The binder covered a surface of a Bacillaceae YheE family protein where short strands and their connecting loops lay beside a long helix bearing both hydrophobic and charged side chains. All structures and effects described here came from computational prediction, not measurement, and real binding may differ.

Target sequence: MLVHFQYKPLSVHGRKQKWSFSCYFEGRFVAGTYHYDGSILWQNAPHDINKQLQLEKSIHDLMLYHVYEAEQHI

Starting binder, a 125-residue nanobody: EVQLVESGGGVVQPGGSLRLSCAASGFTFSYATMYWYRQAAGIERELIASITGNGGTNYVDSVKGRFTISRDNSENTMYLQMNSLRAEDTGLYYCAKQNFGLERGYYPGDDLFYWGQGTLVTVSS

Backbone model:
Amino acid sequence: MLVHFQYKPLSVHGRKQKWSFSCYFEGRFVAGTYHYDGSILWQNAPHDINKQLQLEKSIHDLMLYHVYEAEQHI
Amino acid sequence: EVQLVESGGGVVQPGGSLRLSCAASGFTFSYATMYWYRQAAGIERELIASITGNGGTNYVDSVKGRFTISRDNSENTMYLQMNSLRAEDTGLYYCAKQNFGLERGYYPGDDLFYWGQGTLVTVSS
């Protein structure tokens, strides 16, 4: 369902840390900015409200996996 | 600390209108997707609308054409304009923000959202 997740840092440190992200969701390219406080600023959000919730949870899980575990020396 | 405070509920006749507000603090409001939920007595909370940080909106079918979600990022406030109200719209209305973020770490707990206290909307003749 969600494939080819990519992310990169857009800011360096602190509470202003954010990342751009992109992936494909149900064959469509989606992108946005993930912020350190967990907020997502969408470039192109899904039109279905329940799929938007599902995708947001998936993006949060991926960012926790890639960023949080690295910061916790795992 | 995330805080969400709803207001604007009241008693209204069928066909009437109300405008709800949600004052938010403790996070970067302009980046967050915000949600409205409602809860009738004896049932679970129901998602009704969402609005992205840049203003993209989604609605469930039962409120499309009658409810309008909006936000004012300069005031850290989200709104729900409810028109053509029906008895079925009676319930507690909550604003919500997802309870995820790198600042809090990894908490696979029960509650996926921060919730306000709710504001009561009663639609009765």

Residues are numbered sequentially along each chain, not by an antibody scheme. Each mutant was made from, and compared with, the incumbent, meaning the best design up to that point.

The first substitution was L102->V in CDR3. The leucine lay against target W19, Y34, Y36, M63, L64 and V67 and shared a backbone hydrogen bond with Y36. I flagged the mutant as probably indistinguishable from the start in predicted binding, and it was not kept. Its pose was uncertain, so contacts could not explain the tie.

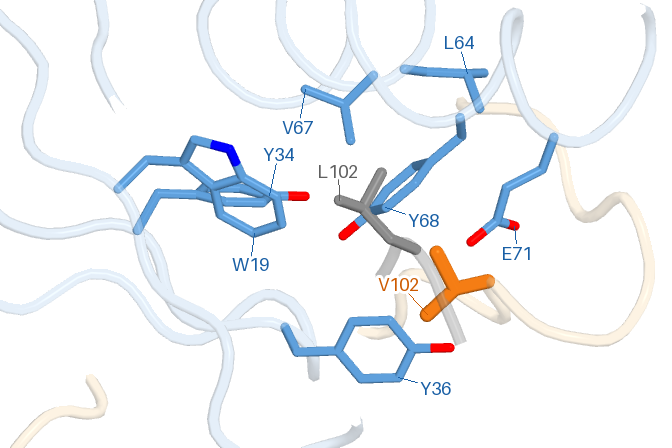
L102->V near target W19, Y34, Y36, L64 and V67, with the old side chain gray, the new one orange and target residues blue. Dashes in these pictures mark polar contacts in a single prediction; the text goes by what most predictions agree on, which may be fewer bonds.

The next mutant combined Y35->R in CDR1 with L102->P. Binder Y35 had touched target L53 and hydrogen-bonded to E56, while L102 occupied its hydrophobic patch. As I saw it, the pair was a large gain for predicted binding, and it became the incumbent. R35 formed a salt bridge with target E56, and P102 rested on target Y36 and D37. Binder L47 lost contact with target L53, and binder S50 and N58 lost hydrogen bonds to target Q52 and the H47 backbone, respectively. The charge pair plausibly outweighed those losses, though this mutant could not separate the two substitutions.

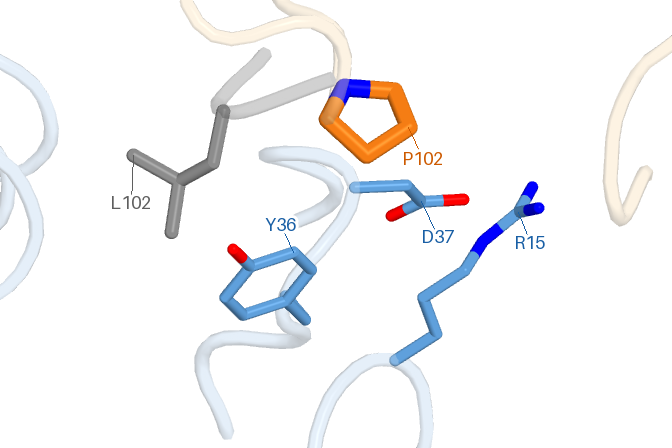
L102->P near target R15, Y36 and D37, with the old binder laid onto the new pose.

T33->I changed a CDR1 threonine that only grazed target I40, W42, Q52 and E56. On a quick pass, it seemed to hurt predicted binding badly. No reliable pose emerged; the space may have been too tight or too polar for isoleucine.

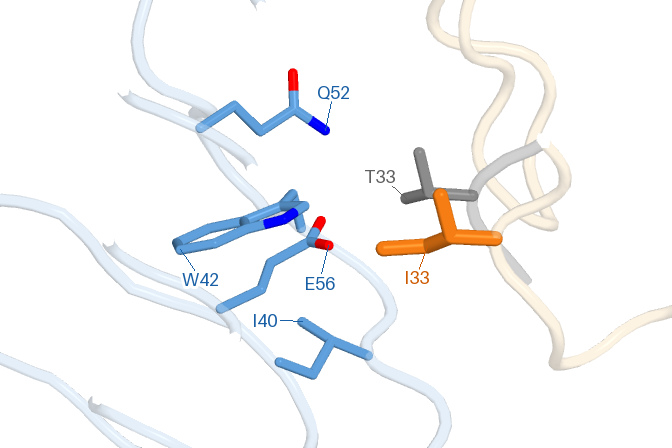
T33->I beside target I40, W42, Q52 and E56.

G53->K put a long, charged side chain on a CDR2 glycine that brushed target L41. Modeling suggested that the binder lost much of its affinity. The mutant could not be placed with confidence, leaving crowding or loop strain as possible causes.

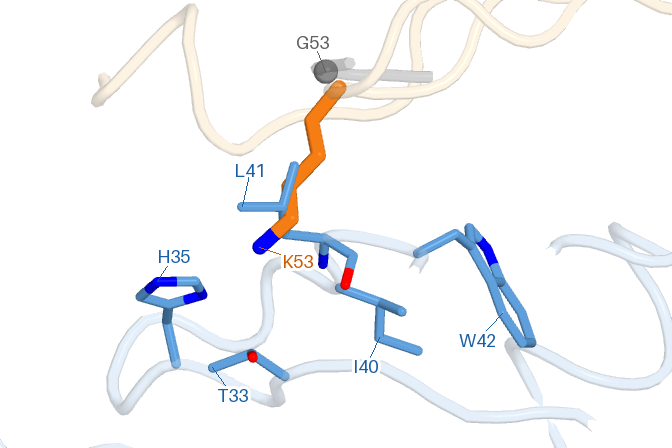
G53->K near target I40, L41 and W42, with the mutant laid onto the earlier pose.

R35->V removed the arginine paired with target E56. I flagged it as probably far looser than the incumbent in the prediction. The pose was unresolved, but a short, uncharged valine cannot form a salt bridge, which suggested that the pairing mattered.

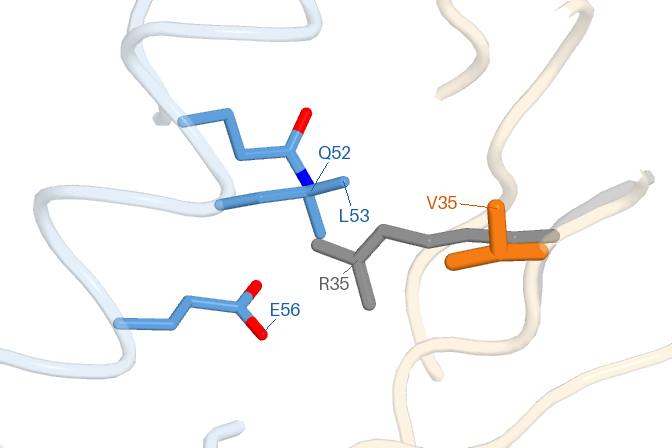
R35->V beside target Q52, L53 and E56.

G53->P and N58->S came together in CDR2. The glycine had skimmed target L41, while the asparagine touched target H47 and I49 and hydrogen-bonded to Q52 and the P46 backbone. To my eye, this was a large loss for predicted binding. No dependable pose was found. Proline could have distorted the loop, serine could have fallen short of the asparagine's partners, or both.

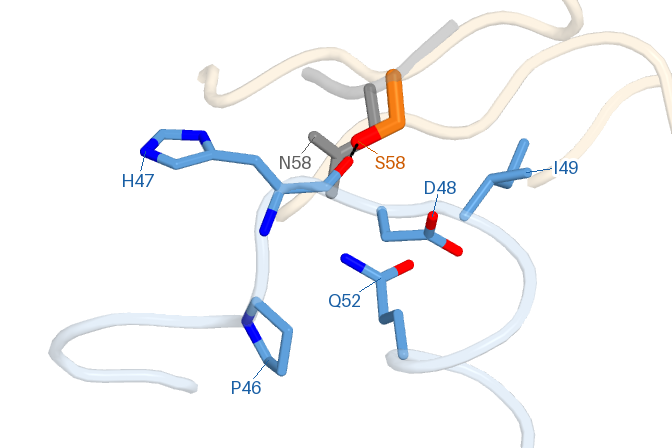
N58->S beside target P46, H47, I49 and Q52.

P108->E replaced a CDR3 proline that leaned on target L64. At a glance, it seemed to help predicted binding, and it was carried forward. The glutamate made no lasting target contact, so the interface did not explain the gain; a change in loop shape or flexibility was one possibility.

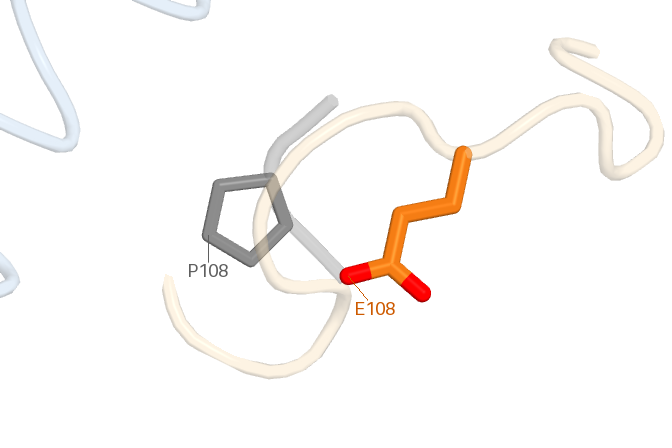
P108->E with the old binder laid onto the new pose and no target residue close enough to draw.

A32->L in CDR1 was paired with F100->Q in CDR3. The alanine had scarcely reached target S39, and the phenylalanine lay against target G38, E56 and H60. Modeling suggested a steep fall in affinity. L32 now pressed on target S39 and binder T33 gained hydrogen bonds to target Q52 and E56, but Q100 retained only target H60. Either the lost ring or the added bulk at 32 could have been responsible.

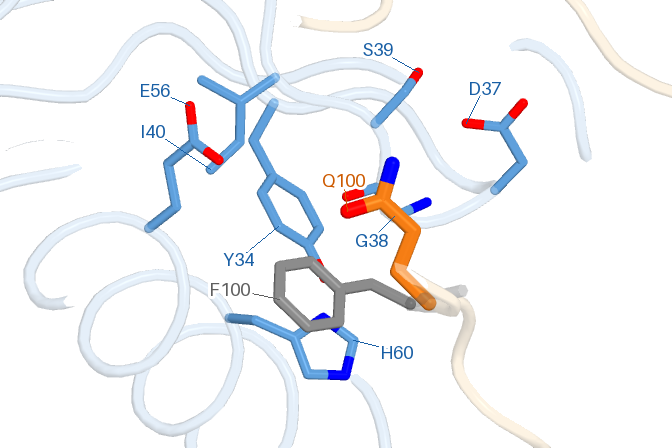
F100->Q near target G38, S39, E56 and H60.

Y106->K exchanged a CDR3 tyrosine that lay along target D61, L64, Y65 and E69. I marked its predicted binding as probably no different, and the incumbent stayed. Lysine found no stable partner, which suggested that the tyrosine's contacts had contributed little.

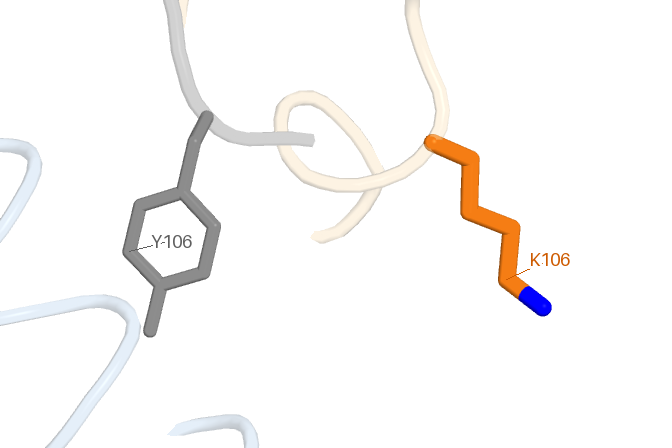
Y106->K with the old binder laid onto the new pose and no target residue near enough to show.

Q98->D and F100->Y both altered CDR3. The glutamine had touched and hydrogen-bonded to target E56, and the phenylalanine met target G38, E56 and H60. I read the pair as a loss for predicted binding. D98 only skirted target G38 and H60, and Y100 kept H60 alone. Aspartate may have been repelled by target E56, or the added hydroxyl may have displaced the ring.

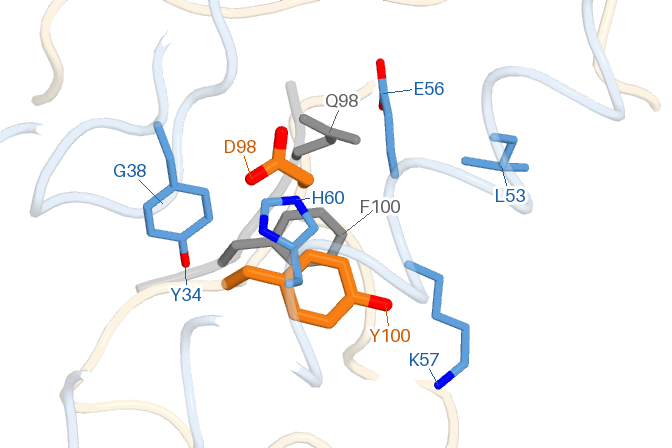
Q98->D and F100->Y near target G38, L53, E56 and H60.

Y31->Q replaced the CDR1 ring resting on target H35. A quick look suggested that it hurt predicted binding. Glutamine still touched that histidine and added a hydrogen bond to it, so the broad aromatic face was probably worth more than the new polar contact.

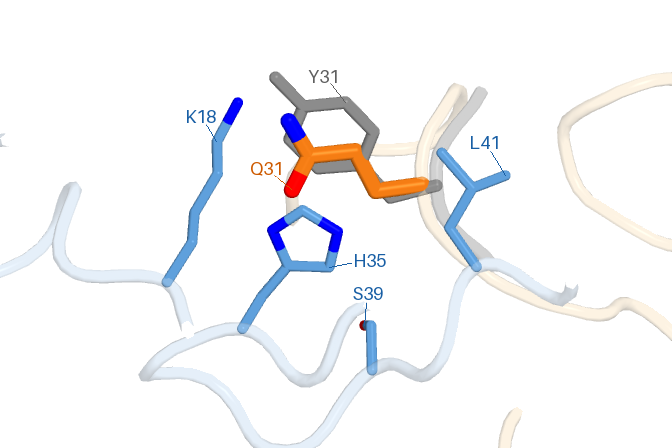
Y31->Q beside target K18, H35, S39 and L41.

S50->L enlarged a CDR2 serine that sat against target I49. Modeling indicated that affinity dropped sharply. Leucine reached target I49 and Q52, but binder N58 lost its packing against target H47 and its hydrogen bonds to Q52 and the P46 backbone, gaining one to the H47 backbone instead. The extra bulk apparently disturbed its neighbor's polar network.

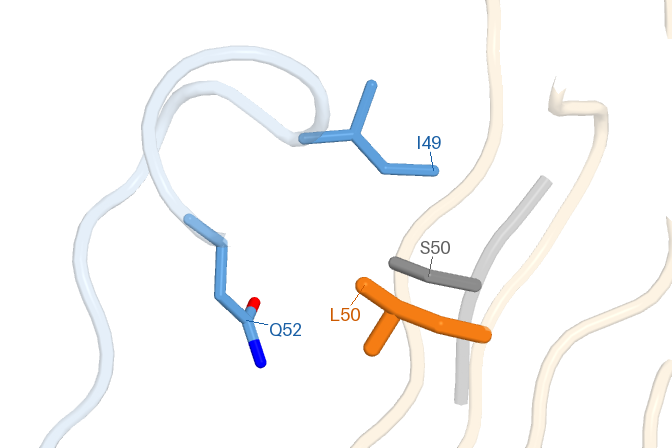
S50->L beside target I49 and Q52.

Q98->L swapped the glutamine hydrogen-bonded to target E56 for a nonpolar side chain of similar size. I flagged it as probably tighter in the prediction, and it became the incumbent. Leucine gave up the hydrogen bond but lay against both target L53 and E56. With binder R35 already pairing with the carboxylate, covering the adjacent nonpolar surface was likely more useful.

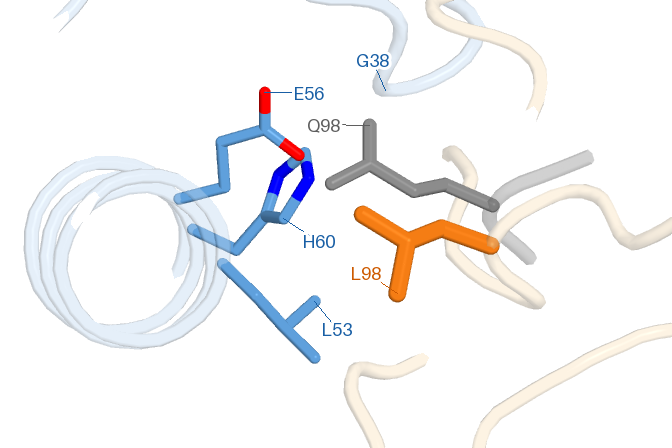
Q98->L beside target G38, L53, E56 and H60.

G53->D placed an acid at the glycine that lightly touched target L41. The way I saw it, this was a large loss for predicted binding. Aspartate contacted target L41 and hydrogen-bonded to the W42 backbone, while binder R35 lost the contact it had by then with target L53. Alongside the lysine and proline mutants, this suggested that the loop depended on glycine's small size or backbone freedom.

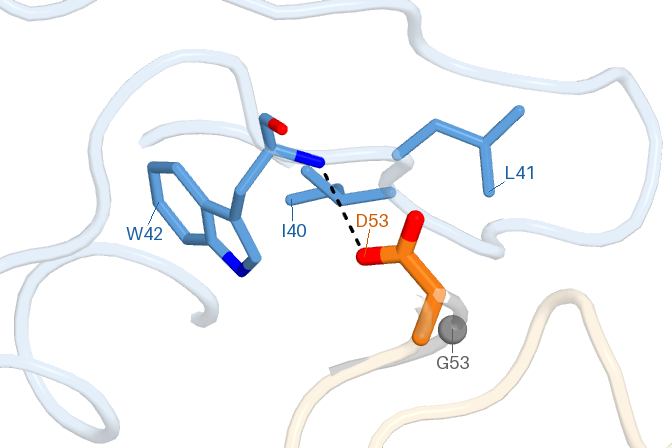
G53->D beside target I40, L41 and W42.

L98->Q was combined with R104->L in CDR3. The leucine had covered target L53 and E56, and the arginine just reached target L64. On a quick pass, the pair seemed to hurt predicted binding. Q98 retained only target L53 and L104 made no persistent contact, although binder Y106 picked up target L64. This fitted a preference for leucine at 98, but R104->L could have contributed.

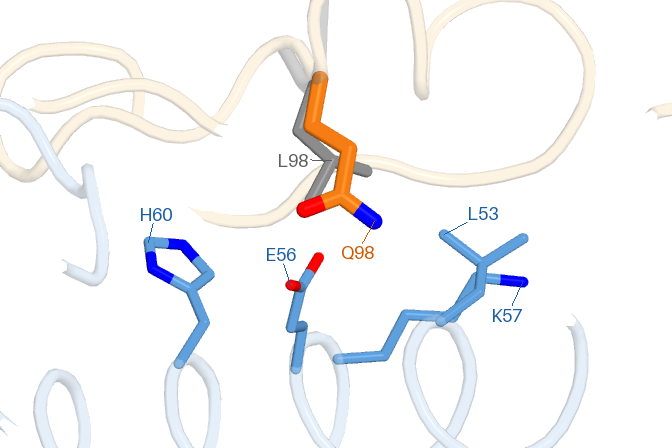
L98->Q beside target L53, E56, K57 and H60.

P102->V changed the proline that by then lay against target Y36 and Y68. Modeling suggested that the binder retained its affinity, and proline stayed. Valine contacted target W19, Y34, Y36 and V67 and made a backbone hydrogen bond with Y36, which binder E103 now touched too. The added contacts brought no evident benefit, so this position appeared tolerant.

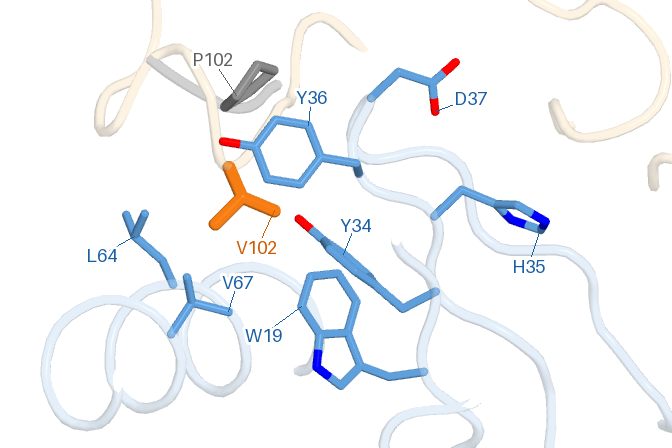
P102->V near target W19, Y34, Y36 and V67.

T33->S trimmed a methyl group from the threonine bordering target I40, W42, Q52 and E56. I flagged it as probably level with the incumbent in predicted binding, and it was not adopted. Serine hydrogen-bonded to target E56, while binder R35 slipped off target L53. Given the isoleucine result, a small polar residue seemed to suit this site.

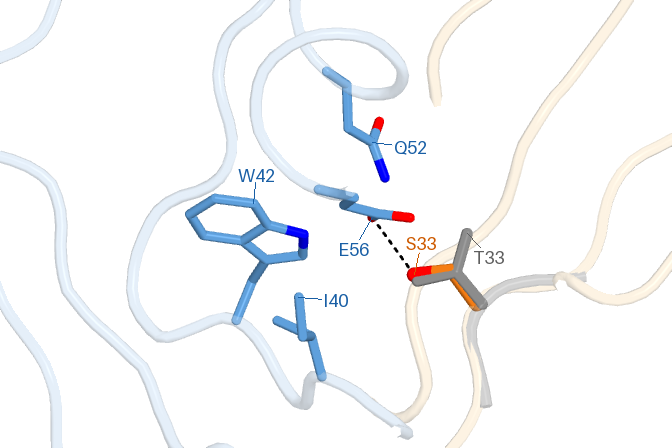
T33->S beside target I40, W42, Q52 and E56.

L98->I came with Y106->F. The leucine had rested on target L53 and E56, while the tyrosine now only grazed target K57 and D61. To my mind, the pair was a non-event for predicted binding, and the incumbent stood. I98 kept the leucine's partners, and F106 settled against target D61, L64 and Y65. Both conservative substitutions looked tolerable, though opposing effects could have canceled.

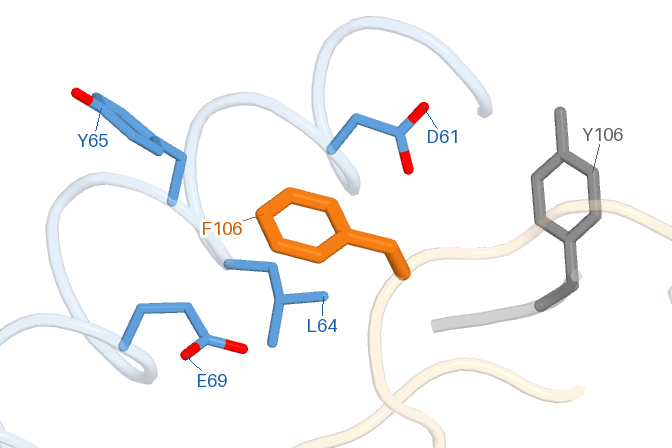
Y106->F near target D61, L64, Y65 and E69, with the old binder laid onto the new pose.

G101->Q added a side chain to a CDR3 glycine in faint contact with target Y36, D37, G38 and Y68. At a glance, it seemed to hurt predicted binding severely. Glutamine held no consistent contact, although binder F100 gained one with target L64. The contacts did not account for the loss; the loop may have needed a conformation that glycine adopts more readily.

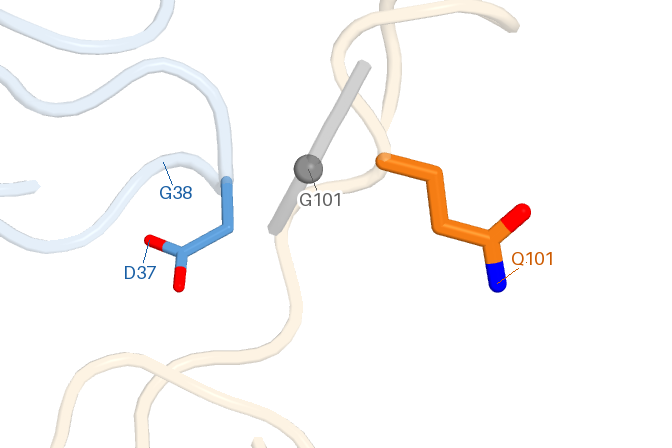
G101->Q beside target D37 and G38.

The best design overall carried Y35->R, Q98->L, L102->P and P108->E. It was predicted to bind far better than the start, with moderate confidence in its modeled interface.

Final sequence: EVQLVESGGGVVQPGGSLRLSCAASGFTFSYATMRWYRQAAGIERELIASITGNGGTNYVDSVKGRFTISRDNSENTMYLQMNSLRAEDTGLYYCAKLNFGPERGYYEGDDLFYWGQGTLVTVSS

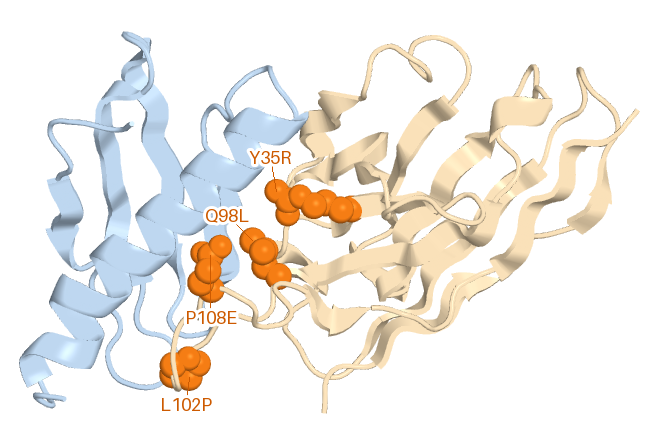
The whole final complex, with the target pale blue, the binder pale orange and the side chains that differ from the start as orange spheres.

The predictions favored a binder centered on target L53 and E56, with arginine at binder position 35 to pair with the acid and leucine, or perhaps isoleucine, at 98 to cover the nonpolar surface beside it. They favored tyrosine at 31 against target H35, and probably phenylalanine at 100 against target H60, although 100 was never changed alone. In CDR2, they favored a small serine at 50, leaving N58 free to hydrogen-bond to target Q52 and the P46 backbone. Binder L47, T52, N54, L112 and F113 also contacted the target but were never varied.

The substitutions to avoid, by these predictions, were side chains at binder G53 or G101, larger hydrophobic residues at 33 or 50, and loss of the arginine at 35. Binder positions 102 and 106 were more forgiving, and glutamate was preferred to proline at 108 without any lasting target contact. An extra hydrogen bond was a poor guide on its own, since several mutants gained one and were still expected to bind more weakly.